The binder, an antibody Fv, covered a surface of the translocation protein TolB from Oceanococcus atlanticus that consisted mostly of loops, with neighbouring strand residues and the end of the chain shown.

Target sequence: MKKKDATWSPDGEYIIFAAADGKDSENFSNYDIWMVSKEGRGLRQLTTNGSLDALPVVSHDQASIYFVSNRGFVEGIWKIPFPF

Starting design: VH: EVQLVESGGGLVKPGGSLKLSCTASGFTISDYSMSWVRQTPEKRLEWVAFIYSIGGATYYPDTVKGRFTISRDNAENTLYLQMSSLKSEDTAIYYCARNETGIMKYWGLGTTLTVSS VL: DIQMTQSPSSLSASLGGRVTITCKASQDIYDLLAWYQHKPGKGPRLLIHYADELQPGIPSRFSGSGSGRDYSFSISNLEPEDVATYYCLQYQQGRSFGAGTKLELK

In silico complex, binder last:
Amino acid sequence: MKKKDATWSPDGEYIIFAAADGKDSENFSNYDIWMVSKEGRGLRQLTTNGSLDALPVVSHDQASIYFVSNRGFVEGIWKIPFPF
Amino acid sequence: EVQLVESGGGLVKPGGSLKLSCTASGFTISDYSMSWVRQTPEKRLEWVAFIYSIGGATYYPDTVKGRFTISRDNAENTLYLQMSSLKSEDTAIYYCARNETGIMKYWGLGTTLTVSS
Amino acid sequence: DIQMTQSPSSLSASLGGRVTITCKASQDIYDLLAWYQHKPGKGPRLLIHYADELQPGIPSRFSGSGSGRDYSFSISNLEPEDVATYYCLQYQQGRSFGAGTKLELK
């Protein structure tokens, strides 16, 4: 698993990052957004679209995760709810 | 020493409103996410409200969404639960809790709400 | 919504004995499971988080295990102060408690 673009949640309890989970690690364009606690527990994938998802940022109120994605066949900014 | 003291419980008729308070001591309330959890007469525990420390995003289960509002007053170091459109199934002991790692770690002793005609 | 099925609803066991309580989640919760002890007139007490990590100050006779959807909690060498109701909590998505297990001593 290759990892990049790590950022903290505003409360300092979680790390959000982009990672490629495929055995096709030769396919560098298949990154998705992942999350783990500051203690390294509860590692889980947040996006499963076949697109490139990267550069996550957590909103200041911790309601949303924004990220860059090409899922709209052009590069754009997308959001998902912060996992609660 | 971390302490949480709930107050404001009582008897309310269906359709009524009530505001619970939770006064914190031993820590600054704005530094932590906080929750309200209730225990029903059947001894079930139910999470009913959550507020993040920074920016204050709030979350509610569908059972209370639109009727309950969590908030805090940092100057008074106090957490609130505003409840409206109360139903008999809202009868419970209500606990205030300070979260760590996203879950309730320090709890108060609770305050009782009874919703009855 | 993630539903938690906790079993059994009640237990009766002898001092010095061992009991096991289980919780099953309706979907994977990635070890994001806690165990609480609750006694009348008090707030719940967090015993275990991350399925298997004891909180500071909690005796080692309490233990937790499991993964995926299936989780267990055990108390060994039962003591009188263990009389309580025990709840699991999932915190992968929202917060959902099990229905509770009332523990009594014979």

Numbering runs sequentially along each chain, and residues without a heavy-chain or light-chain label belong to the target. All structures and binding effects came from computer models, not measurements. Each candidate was made from, and compared with, the best design so far, called the reference.

## Candidate 1

Heavy-chain Asp31Ser/Ile54Val changed a CDR-H1 aspartate with no stable target contact and a CDR-H2 isoleucine resting on target Pro10 and His60. The pair was predicted to strengthen binding and became the reference. Valine kept the same partners and serine found none, so the contacts did not explain the gain.

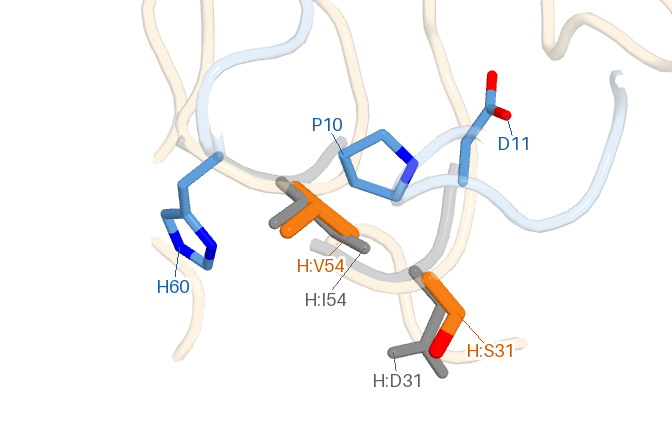
Heavy-chain Ile54Val and Asp31Ser are shown with target Pro10, Asp11 and His60, with old side chains gray, new ones orange and target residues blue. Throughout, dashed lines are the polar contacts of just the one model drawn; the text counts only contacts that most of the models share.

## Candidate 2

Heavy-chain Tyr52Arg replaced a CDR-H2 ring lying against target Gln62 and Phe82. This edit was predicted to strengthen binding and was carried forward. Arginine stayed against Gln62 and hydrogen-bonded to the backbones of Gln62 and Pro83, although heavy-chain Ala57 lost its backbone bond to Asp61. A long hydrogen-bond donor probably suited these exposed carbonyls.

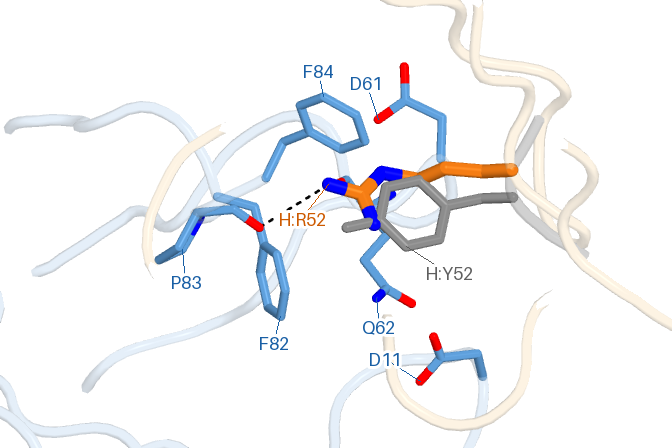
Heavy-chain Tyr52Arg is shown with target Gln62, Phe82 and Pro83.

## Candidate 3

In heavy-chain Val54Arg/light-chain Gln92Leu, the valine had touched target Pro10, Asp11 and Gln62, and the CDR-L3 glutamine had lain against Arg44. Together the edits were predicted to weaken binding. The arginine bonded to the Pro10 backbone but left Asp11 and Gln62, while leucine remained beside Arg44. Poorer fit or lost polarity could have been responsible.

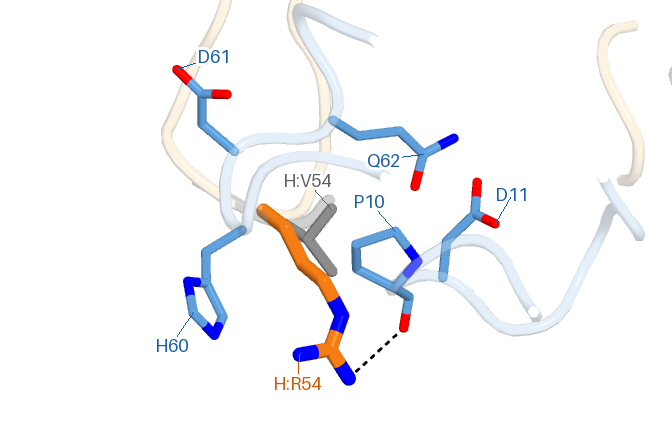
Heavy-chain Val54Arg is shown with target Pro10, Asp11 and Gln62.

## Candidate 4

Heavy-chain Val54Thr/light-chain Asp52Phe altered the same valine and a CDR-L2 aspartate salt-bridged to target Arg41. The combination was predicted to weaken binding sharply. Threonine lost Gln62, phenylalanine made no lasting contact, and light-chain Asp31 and Tyr50 also lost bonds to Arg41. Disruption around that arginine was a likely contributor.

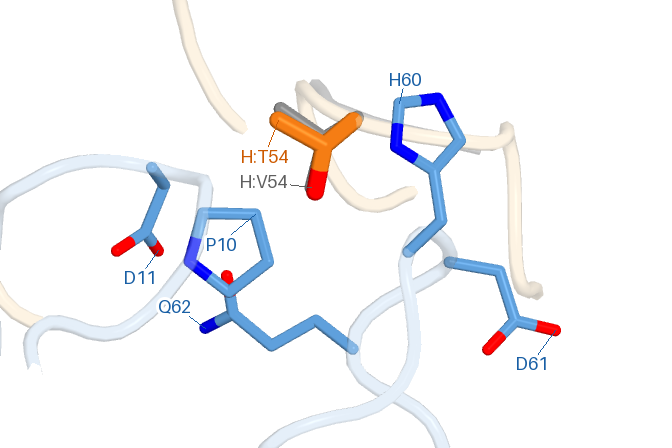
Heavy-chain Val54Thr is shown with target Pro10, Asp11 and Gln62.

## Candidate 5

Light-chain Gln55Lys/Tyr91Ser changed residues in CDR-L2 and CDR-L3, neither in regular contact with the target. The candidate was predicted to strengthen binding and took over as the reference. Neither new side chain engaged the target, and heavy-chain Thr101 lost a hydrogen bond to Glu13, leaving the improvement unexplained by contacts.

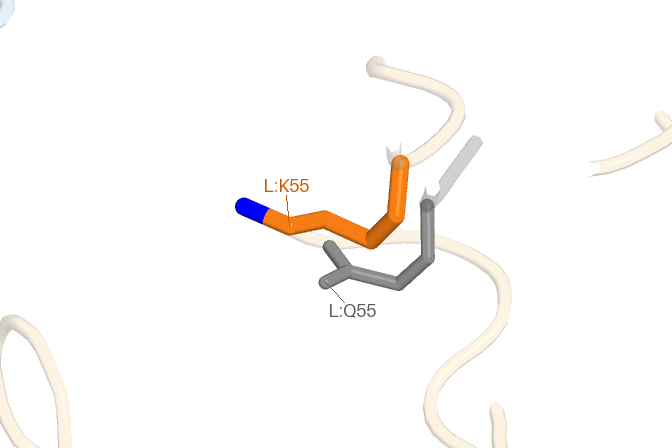
Light-chain Gln55Lys is shown, with no target residue near enough to draw.

## Candidate 6

Heavy-chain Tyr59Phe removed the hydroxyl from a CDR-H2 ring that met target Phe84. Predicted binding was essentially unchanged, and the reference stayed. Phenylalanine preserved the contact, suggesting that the hydroxyl was dispensable. Heavy-chain Arg52 lost its bonds to the target backbone without evident cost, a caution against crediting those bonds alone.

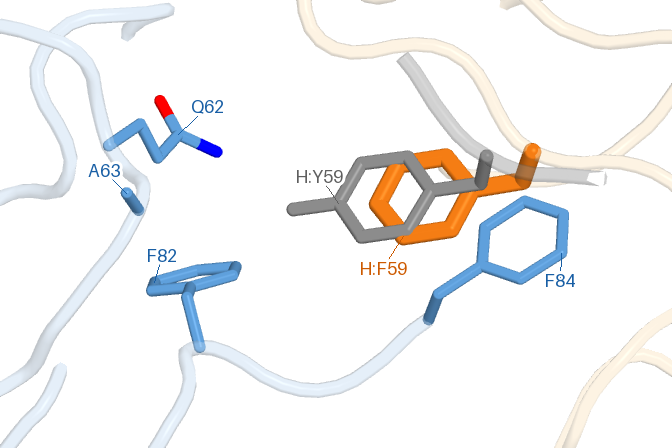
Heavy-chain Tyr59Phe is shown with target Phe82 and Phe84.

## Candidate 7

Heavy-chain Arg52Tyr/Gly102Met reverted the arginine bonded to target Gln62 and Pro83 and enlarged a CDR-H3 glycine that grazed Glu13 and Tyr14. Binding was predicted to weaken greatly. Tyrosine bonded to the Pro83 backbone but no longer to Gln62, while methionine reached Tyr14 and Phe84. The reversion probably hurt, given candidate 2, and methionine's share could not be separated.

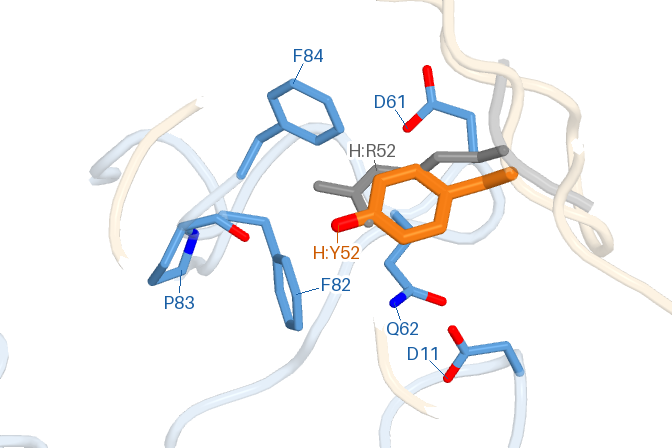
Heavy-chain Arg52Tyr is shown with target Gln62, Phe82 and Pro83.

## Candidate 8

Light-chain Tyr50Lys/Gln92Glu replaced a CDR-L2 tyrosine that hydrogen-bonded to target Ser37, Glu39 and Arg41, and a glutamine now bonded to Arg44. A large weakening of binding was predicted. Lysine formed a salt bridge with Glu39, and glutamate with Arg44, but the Ser37 bond disappeared. The charge pairs apparently could not make up for the tyrosine.

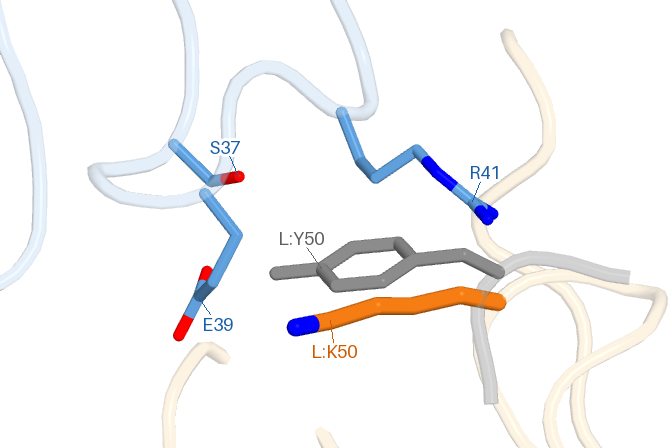
Light-chain Tyr50Lys is shown with target Ser37, Glu39 and Arg41.

## Candidate 9

Heavy-chain Tyr59Trp/light-chain Tyr30His exchanged the ring beside target Phe84 and a CDR-L1 ring covering Gly42 and Arg44. These edits were predicted to weaken binding. Both new rings kept their partners, but light-chain Arg95 shifted from lying against Phe84 to bonding with its backbone. Tryptophan may have crowded that site, or histidine covered its own less well.

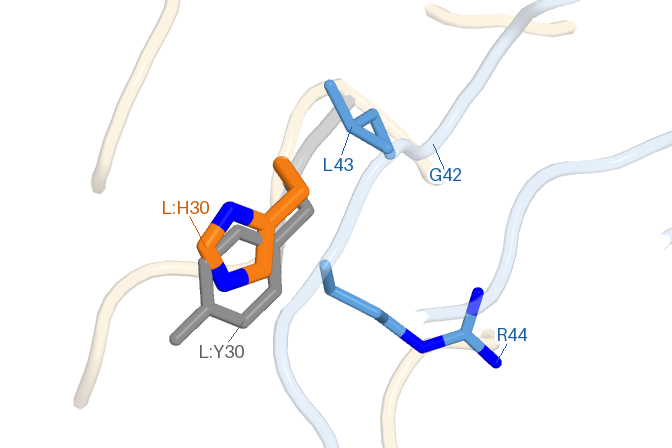
Light-chain Tyr30His is shown with target Gly42, Leu43 and Arg44.

## Candidate 10

Heavy-chain Gly102Asp/light-chain Glu53Ile changed the glycine near target Glu13 and Tyr14 and a CDR-L2 glutamate paired with Arg41. The prediction was weaker binding. Aspartate gained hydrogen bonds to Tyr14 and a salt bridge to Arg44, whereas isoleucine merely leaned on Arg41. The lost charge pair, or the cost of burying aspartate, may have outweighed the additions.

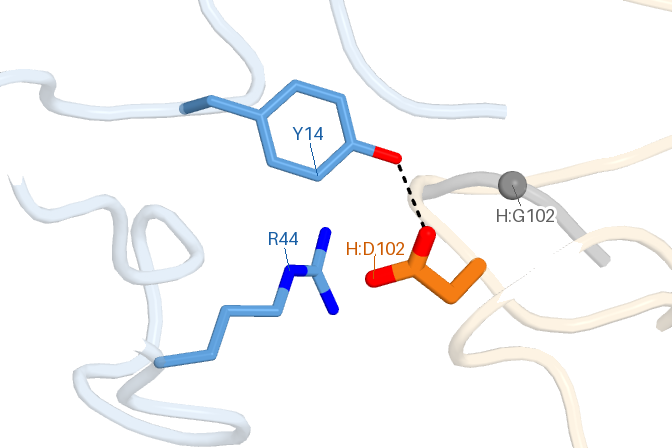
Heavy-chain Gly102Asp is shown with target Tyr14 and Arg44.

## Candidate 11

Light-chain Leu32Val shortened a CDR-L1 side chain nestled against target Gly42 and Arg44. On its own it was predicted to weaken binding. Valine hardly reached either residue, and light-chain Tyr50 lost Glu39. Leucine's length seemed necessary to fill the space beside the target's glycine.

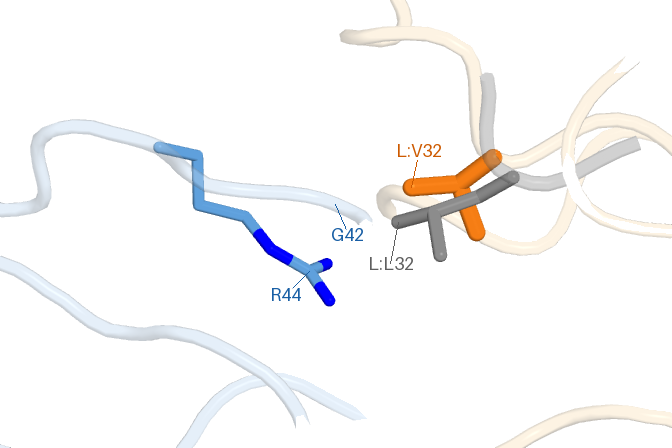
Light-chain Leu32Val is shown with target Gly42 and Arg44.

## Candidate 12

Light-chain Tyr50Lys, this time alone, removed the ring that lay along target Glu39 and Arg41 and bonded to Ser37. It was predicted to weaken binding severely. The modelling gave no reliable complex from which to read contacts, but the result suggested that this edit could account for the loss in candidate 8.

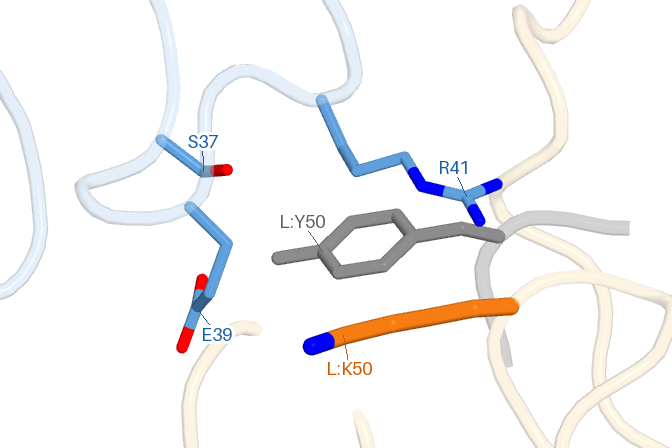
Light-chain Tyr50Lys is shown with target Ser37, Glu39 and Arg41.

## Candidate 13

Light-chain Tyr50Phe/Arg95Lys altered that tyrosine and a CDR-L3 arginine flanking target Phe84. Binding was predicted to weaken. Phenylalanine retained the ring contacts and the backbone bond to Arg41 but lost the hydrogen bonds to Ser37 and Glu39, while lysine still met Phe84. The missing hydroxyl was a plausible cause, though it was not tested alone.

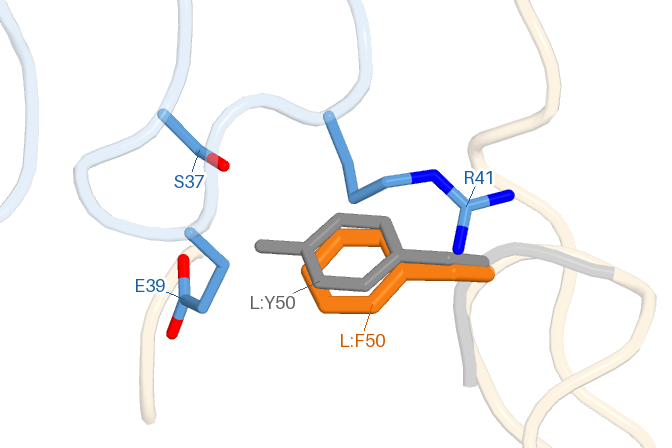
Light-chain Tyr50Phe is shown with target Ser37, Glu39 and Arg41.

## Candidate 14

Heavy-chain Arg52Leu replaced the donor to the backbones of target Gln62 and Pro83. The swap was predicted to weaken binding. Leucine touched Gln62 without hydrogen bonding, and heavy-chain Val54 lost contact with that residue. Arginine's reach and charge probably fitted here better than either leucine or tyrosine.

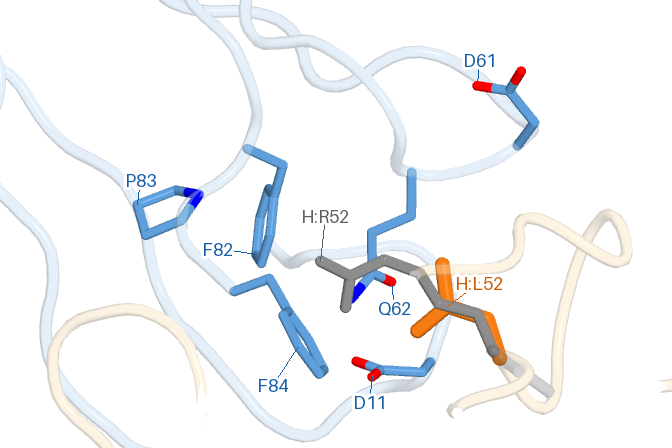
Heavy-chain Arg52Leu is shown with target Gln62, Phe82 and Pro83.

## Candidate 15

Heavy-chain Phe50Glu/light-chain Arg95Asn changed CDR-H2 and CDR-L3 side chains that both pressed against target Phe84. Much weaker binding was predicted, and no dependable binding arrangement emerged. Shorter, polar replacements presumably stripped the target's ring of its nonpolar surroundings, though neither edit could be singled out.

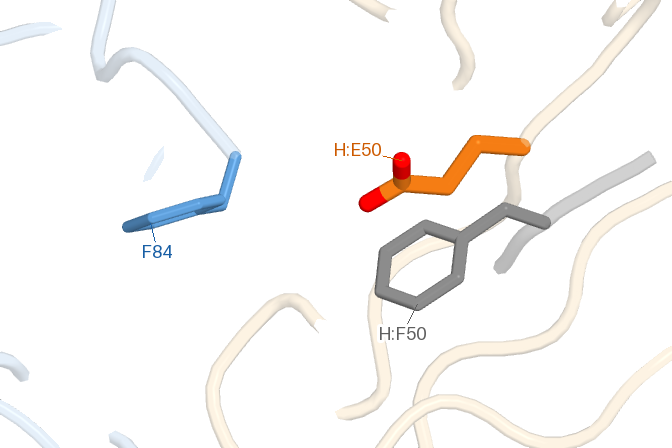
Heavy-chain Phe50Glu is shown with target Phe84.

## Candidate 16

Heavy-chain Gly55Thr/Gly102Asp added side chains to a CDR-H2 glycine skimming target Asp61 and the glycine near Glu13 and Tyr14. The two were predicted to weaken binding. Threonine met Asp61, aspartate only brushed Tyr14, and heavy-chain Val54 lost Pro10 and Asp11. Replacing glycine may have displaced the CDR-H2 loop.

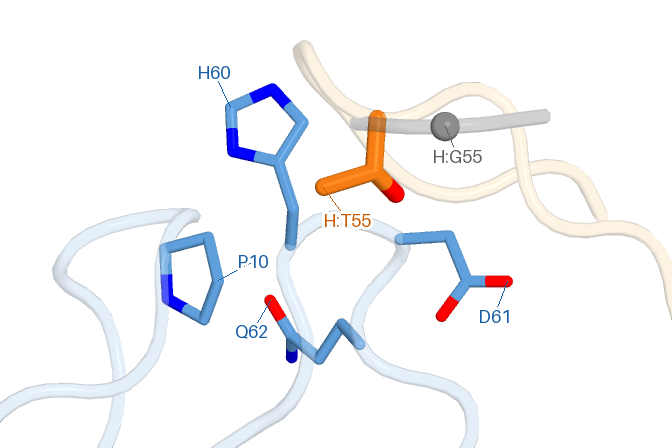
Heavy-chain Gly55Thr is shown with target Pro10, Asp61 and Gln62.

## Candidate 17

Light-chain Asp52Tyr exchanged a salt-bridge partner of target Arg41 for an aromatic ring. This single edit was predicted to weaken binding. Tyrosine scarcely contacted Arg41, and light-chain Asp31 and Tyr50 lost their bonds to it, as in candidate 4. The aspartate probably held the arginine in place for its neighbours.

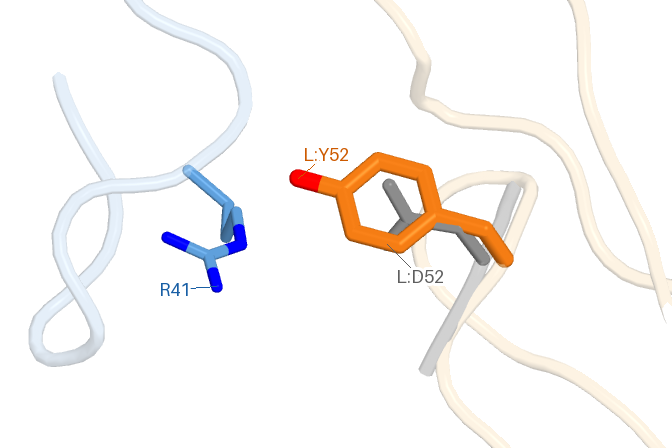
Light-chain Asp52Tyr is shown with target Arg41.

## What the predictions favored

The best design was candidate 5, carrying heavy-chain Asp31Ser/Tyr52Arg/Ile54Val and light-chain Gln55Lys/Tyr91Ser. It was predicted to bind far more strongly than the start, with a confidently modelled interface.

Final design: VH: EVQLVESGGGLVKPGGSLKLSCTASGFTISSYSMSWVRQTPEKRLEWVAFIRSVGGATYYPDTVKGRFTISRDNAENTLYLQMSSLKSEDTAIYYCARNETGIMKYWGLGTTLTVSS VL: DIQMTQSPSSLSASLGGRVTITCKASQDIYDLLAWYQHKPGKGPRLLIHYADELKPGIPSRFSGSGSGRDYSFSISNLEPEDVATYYCLQSQQGRSFGAGTKLELK

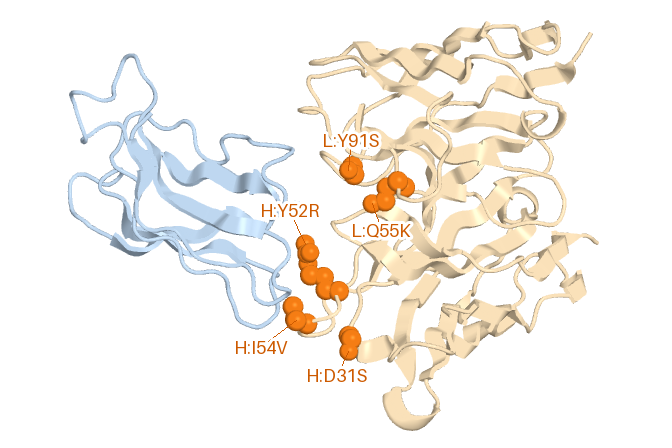
The final complex is shown with the target pale blue, the binder pale orange and side chains that differ from the start as orange spheres.

On the light-chain side, the predictions favored an acidic cluster of Asp31, Asp52 and Glu53 around target Arg41. They also favored light-chain Tyr50, whose ring and hydroxyl together served target Ser37, Glu39 and Arg41. Target Gly42 and Arg44 were best covered by light-chain Tyr30 and Leu32, with light-chain Gln92 as a polar partner for the arginine.

Target Phe84 suited an enclosure of heavy-chain Trp47, Phe50 and either tyrosine or phenylalanine at 59, completed by light-chain Arg95 and a backbone bond from light-chain Gly94. Arginine was preferred at heavy-chain 52, facing target Gln62 and Pro83, and compact valine at heavy-chain 54 accompanied the best designs.

The clearest things to avoid were lysine at light-chain 50, an aromatic ring at light-chain 52, a shorter side chain at light-chain 32 and leucine at heavy-chain 52. Evidence from paired edits also argued against making the Phe84 enclosure polar or replacing heavy-chain Gly55 and Gly102. New salt bridges did not improve predicted binding when established contacts were given up alongside them.